User: Which surface of bacterial large ribosomal subunit protein uL22 does this 76-residue minibinder cover?

Target: MSSLSAKASIIRLRTSPQKLNLVAAVIRNMKVSEALVQLTFSPKRIAYDVKKCLQSAIANAENNMGLDIDSLIVSSATVGRSIVMKRFRARARGRGAKITKPFSNLYITVSEREER

Starting binder: GNESEDDEGELDLIELVLNDHFSGRRYEVILPIPASAEKPDADEVLAAFDQVMVDNGVSEQERAEILDFIAAFLAQ

Backbone model:
Amino acid sequence: MSSLSAKASIIRLRTSPQKLNLVAAVIRNMKVSEALVQLTFSPKRIAYDVKKCLQSAIANAENNMGLDIDSLIVSSATVGRSIVMKRFRARARGRGAKITKPFSNLYITVSEREER
Amino acid sequence: GNESEDDEGELDLIELVLNDHFSGRRYEVILPIPASAEKPDADEVLAAFDQVMVDNGVSEQERAEILDFIAAFLAQ
């Protein structure tokens, strides 16, 4: 079956890949309407960024392919890349790295799910 | 002798670690910066990561994608 799909990504999520994947896993294989609800009511700050990425994928599906939102599922939600910066005093009496909030990429694919 | 290095409070070390979860690779860059500096120099960081990726055989196209990601991170 040649399911139609649309993708979006966001490259500037200020979160660890572990935390991001927890949110991504929740929405994976959900209908997009359910995924939006889950992200809207999630207490995690990153959830609304993930929601924006999902909305972009949905918009791509609607605008480029004319797909109906009610037929879309989150077929893929994966962390692609992440980066973190740590800063140490070179003269570190009170040892402790100051860690910059990490960046992670998220890739979301939404696909049309046909009923059997 | 002289067991200590030149360890003054004027310098900090910046360690940047990039994980590419697609390939499973990890890239690391360590740079000194003045303790008063708020951010490392972006061109210096990008050049260091590019060299590390070249050393690991990363394709030119993939390096460009990764460098854009790093640049966005540094621009904040």
């Amino acid at each position: 079956m040649s399911s139609l799909s649309a993708k979006a990504s966001i490259i500037r999520l200020r979160t660890s890949p572990q935390k991001l994947n927890l949110v991504a896993a929740v929405i994976r294989n959900m209908k997009v309407s359910e995924a939006l609800v889950q992200l809207t009511f999630s207490p995690k700050r990153i959830a609304y960024d993930v929601k924006k990425c999902l909305q972009s994928a949905i918009a791509n599906a609607e605008n480029n392919m004319g797909l109906d939102i009610d037929s879309l599922i989150v077929s893929s939600a994966t962390v692609g890349r992440s980066i973190v910066m740590k800063r140490f005093r070179a003269r570190a009496r009170g040892r402790g790295a100051k860690i910059t909030k990490p960046f992670s990429n998220l890739y979301i694919t939404v696909s049309e799910r046909e009923e059997r | 002798g002289n067991e200590s290095e030149d360890d003054e409070g004027e310098l900090d070390l910046i360690e940047l670690v990039l994980n590419d979860h697609f390939s499973g690779r990890r890239y690391e860059v360590i740079l000194p910066i003045p303790a008063s500096a708020e951010k490392p120099d972006a061109d210096e960081v990008l050049a260091a990561f590019d060299q590390v990726m070249v050393d690991n055989g990363v394709s030119e196209q993939e390096r460009a994608e990764i460098l854009d990601f790093i640049a966005a991170f540094l621009a904040q």

Expert: It covers an extended strand, roughly target T78 to F88, and its surroundings. The binder's first strand pairs with it through backbone hydrogen bonds, while its second helix lies over target I83, M85 and F103. Acidic binder residues meet target R81 and R87. Every structure and every verdict on binding here is computed, not measured.

User: Should F73->W be avoided in the binder?

Expert: Yes, predicted binding drops. Both rings rest on target I83, M85 and F103, but binder I70 loses contact with target I83. The larger indole may disturb how the helix sits. The starting design remains the running best.

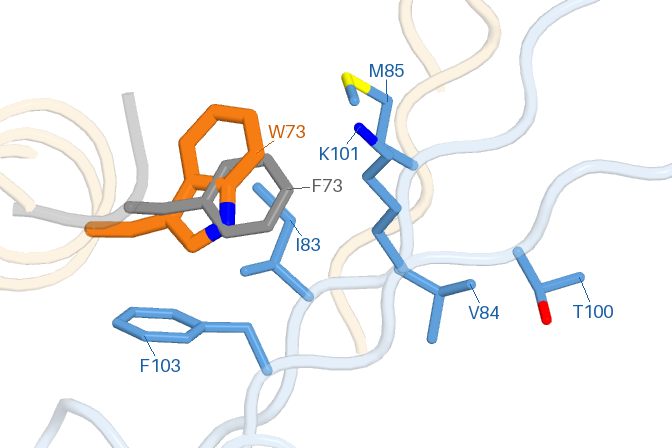
F73->W near target I83, M85 and F103, with the old side chain gray, the new one orange and target residues blue. In every panel, a dashed line is a polar contact in that particular model; a bond that most other predictions lack is treated as absent in the text.

User: Suppose E3->G + E15->R were present. Would this become a poorer binder?

Expert: No, it is predicted to be a better one, and becomes the running best. Binder position 3 has no stable contact either way. Binder R15 keeps the backbone hydrogen bond to target K86 and adds packing against target F88. That may help, though this step doesn't separate the mutations.

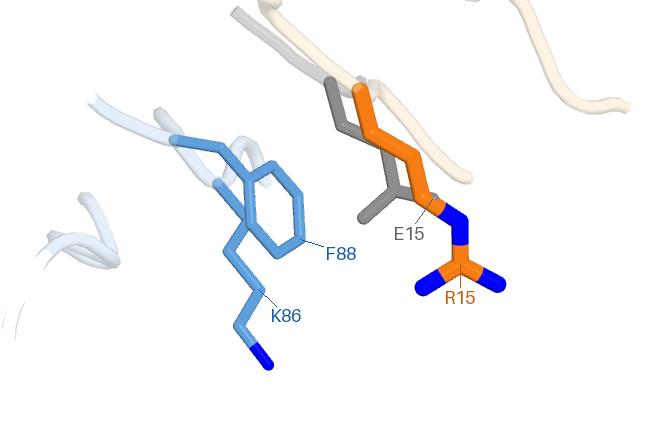
E15->R beside target K86 and F88.

User: True or false: G3->E + S4->D + D20->E + A37->S would cost some binding.

Expert: False; predicted binding improves, and all four carry forward. Binder loop positions 3 and 4 make no lasting contact, and S37 keeps a backbone hydrogen bond to target R87. Binder E20, like the aspartate, forms a salt bridge with target R81. Its longer reach may suit that pairing, but the contacts show no clear cause.

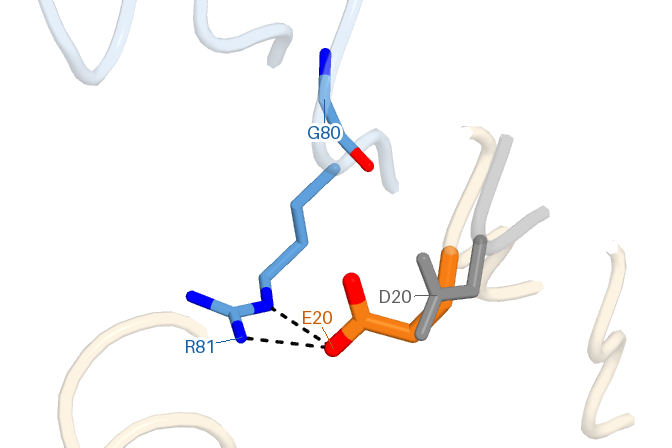
D20->E beside target G80 and R81.

User: Is L18->S + Q76->E better, worse or a tie?

Expert: Far worse in the prediction, with no reliable placement on the target, so neither is kept. In the running best, binder L18 touches target I83, while Q76 at the binder's tip hydrogen-bonds to target R14 and lies against K101 and F103. Losing hydrophobic cover or adding charge could each be responsible.

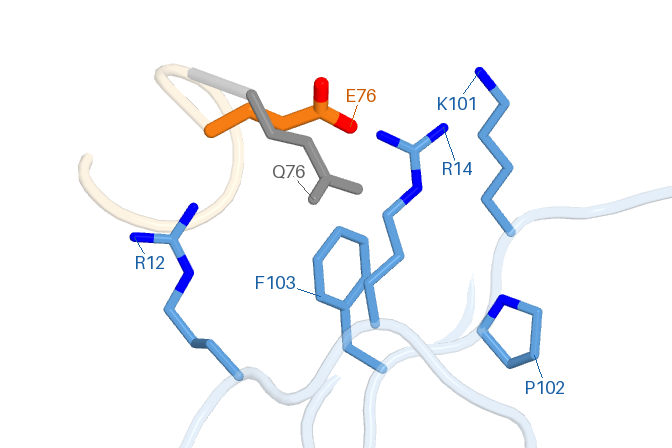
Q76->E near target R14, K101 and F103.

User: Should E10->F + V17->Q + F49->Y + I70->T be avoided?

Expert: Yes, modelled binding falls sharply, and no dependable complex emerges. Beforehand, binder E10 forms a salt bridge with target R89, V17 pairs with target V84's backbone, and F49 and I70 reach target I83 from the helices. More polar groups around that isoleucine could hurt, as could losing the acid.

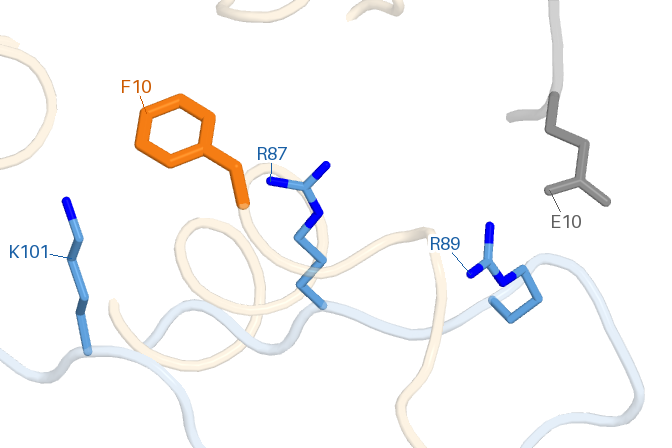
E10->F overlaid on the earlier design's pose, near target R87, R89 and K101.

User: Suppose L16->M + E20->R were present. Would binding suffer?

Expert: Yes, the predicted loss is large, and the binder's position becomes uncertain. The original L16 rests on target M85, and E20 pairs with target R81. Putting arginine opposite arginine plausibly causes repulsion, although the more flexible methionine may contribute.

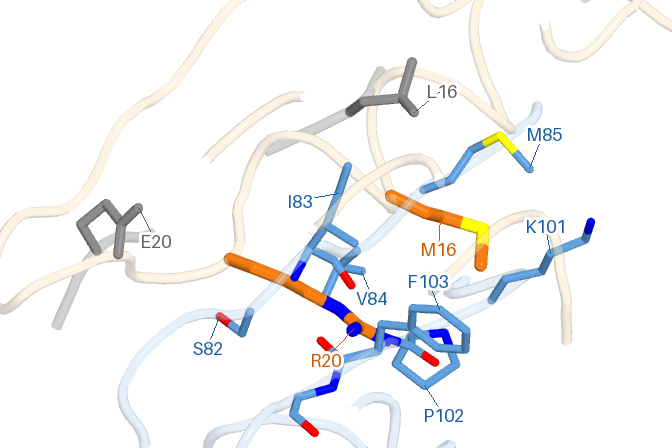
L16->M + E20->R overlaid on the earlier design's pose, near target I83, M85 and F103.

User: True or false: E38->L + L74->V would weaken binding.

Expert: True; expected binding is far poorer, with no convincing bound arrangement. In the running best, binder loop residue E38 hydrogen-bonds to target R87 through its backbone, and helix residue L74 has no persistent target contact. These contacts don't explain the loss; an effect on the binder's own shape is possible.

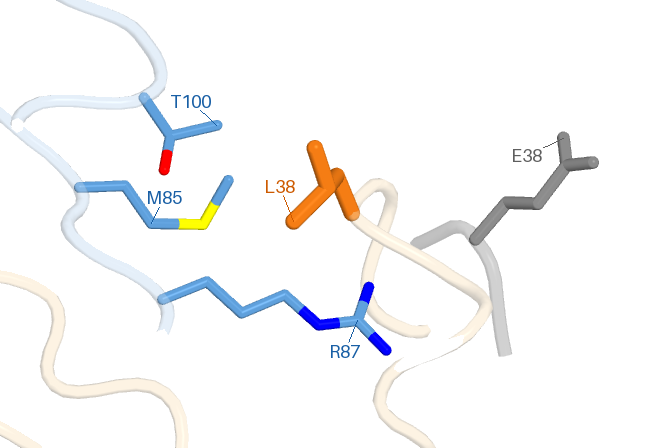
E38->L overlaid on the earlier design's pose, near target M85, R87 and T100.

User: How would you tag L16->F + H21->S + P34->D + A72->F: better, worse or tie?

Expert: Worse, as computed. Binder H21, in a loop, nestles against target V79, G80 and R81 and hydrogen-bonds to G80 and S82. Serine offers only hydrogen bonds to the target backbone at V79 and G80. Binder F16 reaches target I83 as well as M85, but binder P40 leaves M85. Positions 34 and 72 keep their target partners, R87 and R12. Losing the histidine ring is one possible cause.

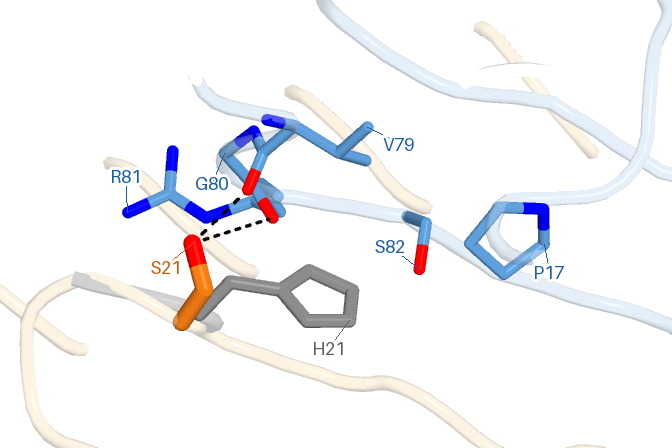
H21->S beside target V79, G80, R81 and S82.

User: Should a designer steer clear of E10->R + L18->I + F69->D + F73->I?

Expert: Yes, predicted binding declines. Binder D69 gains salt bridges to target R12 and R81 but gives up the ring's contacts with target S82, F103 and N105. Binder I73 no longer reaches target M85, K101 or P102, and R10 loses the bridge to target R89. Binder I18 still touches target I83 and adds R81. The new charge pairs apparently cannot offset the combined losses.

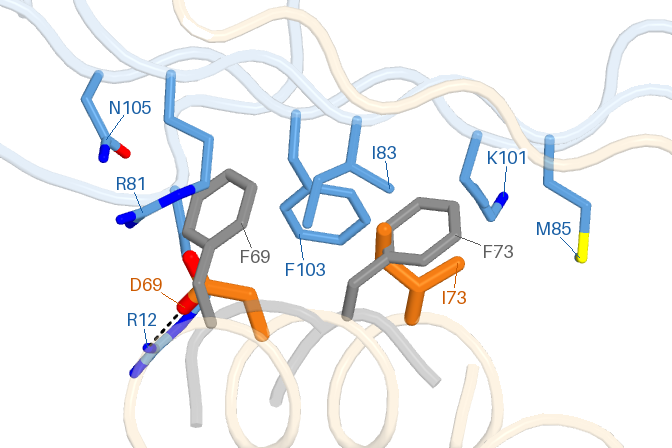
F69->D + F73->I near target R12, R81, I83, M85 and F103.

User: Suppose the only mutation were L18->F. Would the binder be poorer?

Expert: Yes, it is modelled as poorer. Leucine on this strand meets target I83, whereas phenylalanine lies against target R81 instead. Binder F22 also loses target Y107. The ring may fit badly beside the isoleucine, and new salt bridges from binder E62 and E65 to target R81 don't appear to compensate.

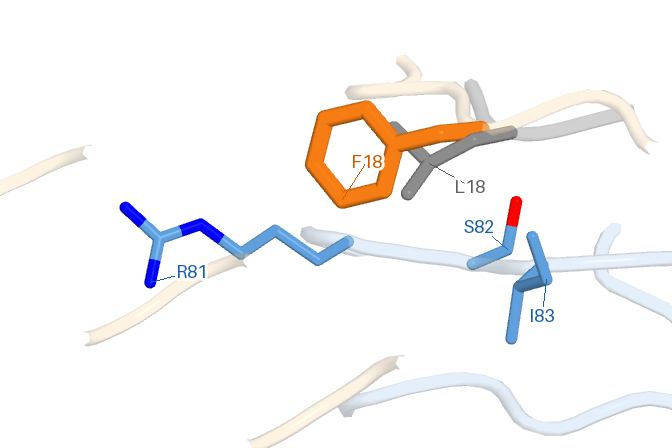
L18->F beside target R81, S82 and I83.

User: True or false: D6->E + L16->A + E20->D + Q61->R would cost some binding.

Expert: True, some predicted binding is lost. Binder positions 6 and 61 have no steady partner on the target. Binder A16 still touches target M85, and D20 still pairs with target R81. Nearby, binder H21 loses its hydrogen bond to target S82, and F22 leaves target T78. The shorter strand side chains may loosen the fit.

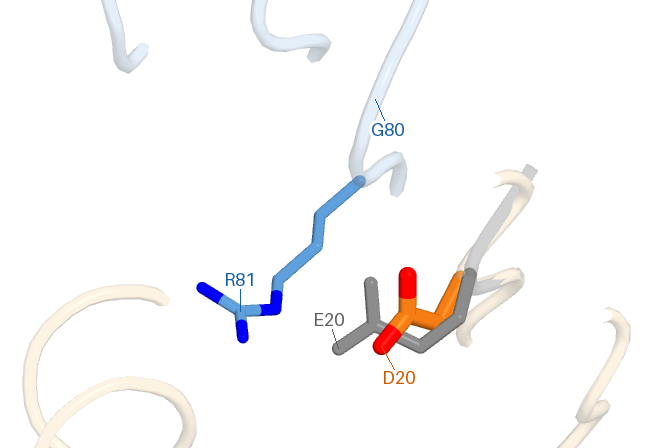
E20->D beside target G80 and R81.

User: Better, worse or tie for I14->V + E20->D?

Expert: Worse, by prediction. Binder V14 retains target M85 and R87, and D20 retains the salt bridge to target R81, but F22 again leaves target T78. Both steps that restore aspartate lose ground, suggesting glutamate fits better, although neither isolates it.

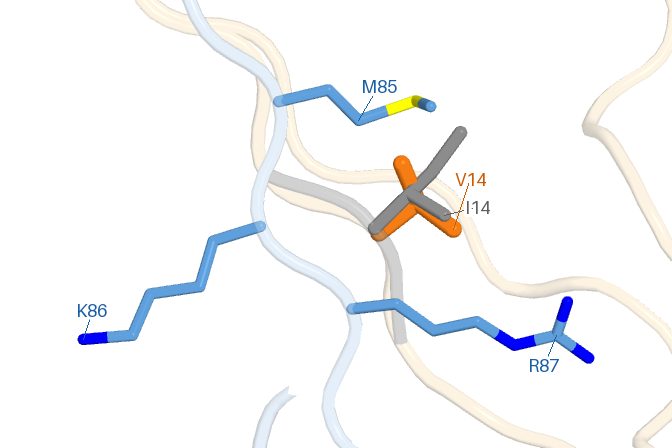
I14->V beside target M85, K86 and R87.

User: Should E20->A be avoided?

Expert: Yes, computed binding drops. Alanine cannot form the salt bridge and only grazes target R81. Neighbouring binder H21 loses its contact with target V79 and its backbone hydrogen bond to target G80. The glutamate therefore seems both to match the charge and to steady the adjoining loop.

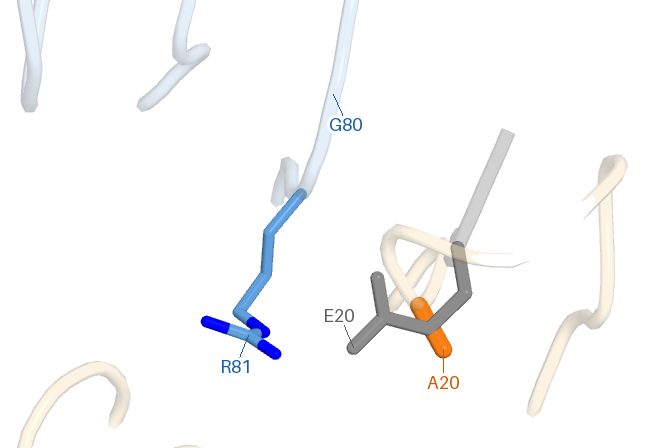
E20->A beside target G80 and R81.

User: Suppose D50->R were present. Would it make a poorer binder?

Expert: No, a better one in the prediction, and it becomes the running best. Neither residue at this position in the binder's first helix holds a target contact, and elsewhere binder L13 loses its packing against target A90. The contacts leave the gain unexplained.

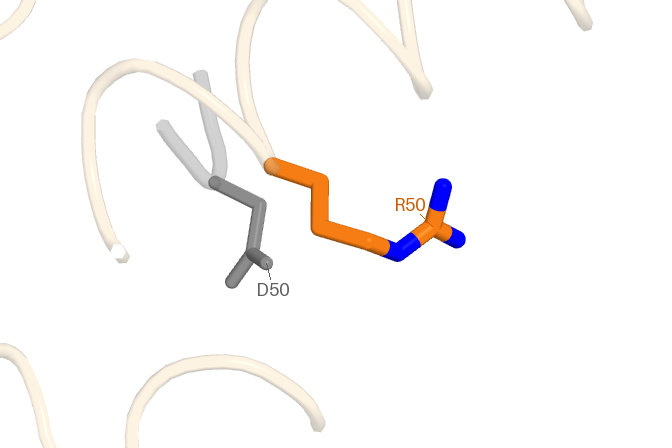
D50->R, with no target residue close enough to be drawn.

User: True or false: L18->S alone would cost binding.

Expert: True, and the predicted cost is large, leaving no trustworthy placement. Small, polar serine replaces the leucine that covers target I83, probably removing important hydrophobic packing. This mutation could account for the earlier loss with L18->S + Q76->E, so the effect of Q76->E remains unknown.

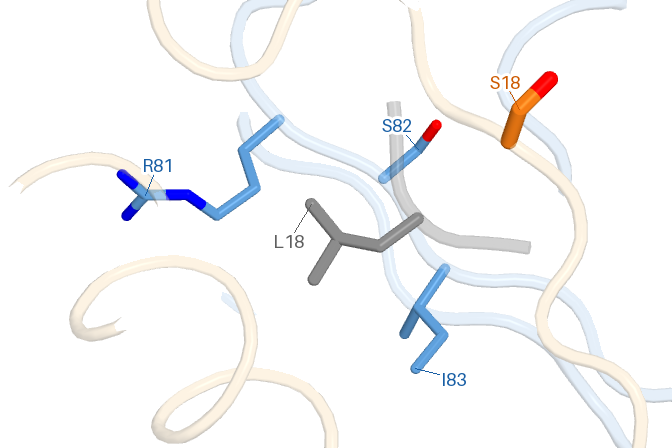
L18->S overlaid on the earlier design's pose, beside target R81, S82 and I83.

User: Which tag fits L16->A alone: better, worse or tie?

Expert: Worse, by a wide predicted margin, with no settled binding position. Binder L16 lies against target M85, and alanine probably supplies too little bulk there. The earlier combination containing L16->A also loses ground but keeps that contact, so the severity seems to depend on the surrounding sequence.

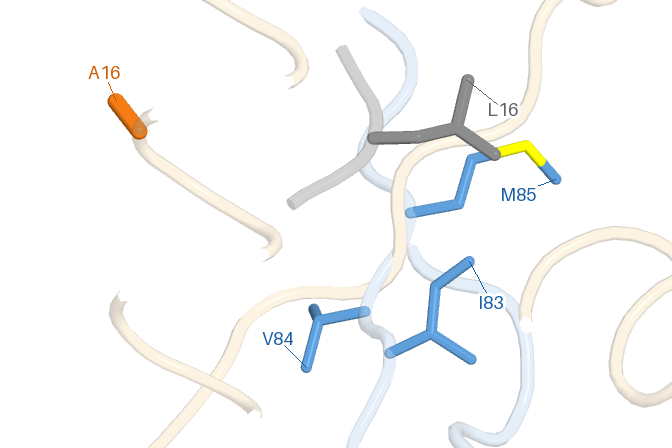
L16->A overlaid on the earlier design's pose, beside target I83, V84 and M85.

User: Which design comes out best overall?

Expert: The one carrying S4->D + E15->R + D20->E + A37->S + D50->R, with position 3 back at its original glutamate. It is predicted to bind far better than the start, with a confidently modelled interface.

Final binder: GNEDEDDEGELDLIRLVLNEHFSGRRYEVILPIPASSEKPDADEVLAAFRQVMVDNGVSEQERAEILDFIAAFLAQ

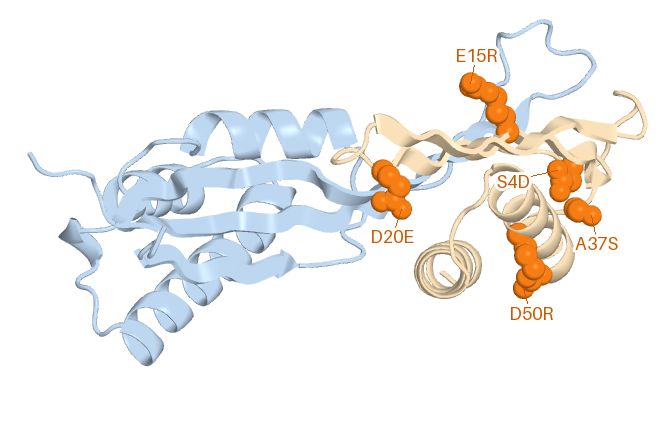
The whole final complex, with the target pale blue, the binder pale orange and side chains that differ from the start as orange spheres.

User: What does this target want from a binder?

Expert: The predictions favor a strand that pairs with the target backbone through binder positions 13, 15, 17 and 19. Between them, substantial aliphatic side chains, I14, L16 and L18, cover target M85 and I83. Acids flank this patch: binder D12 meets target R87, and position 20, probably best as glutamate, meets target R81. Backbone groups at binder positions 34, 35, 37 and 38 also hold target R87.

The favored design keeps binder F69 and F73 over target I83 and F103, and binder H21 against target V79 to S82, although F69 and H21 change only in combinations. The predictions argue against alanine at binder position 16, serine or phenylalanine at 18, tryptophan at 73, and removing the acid at 20.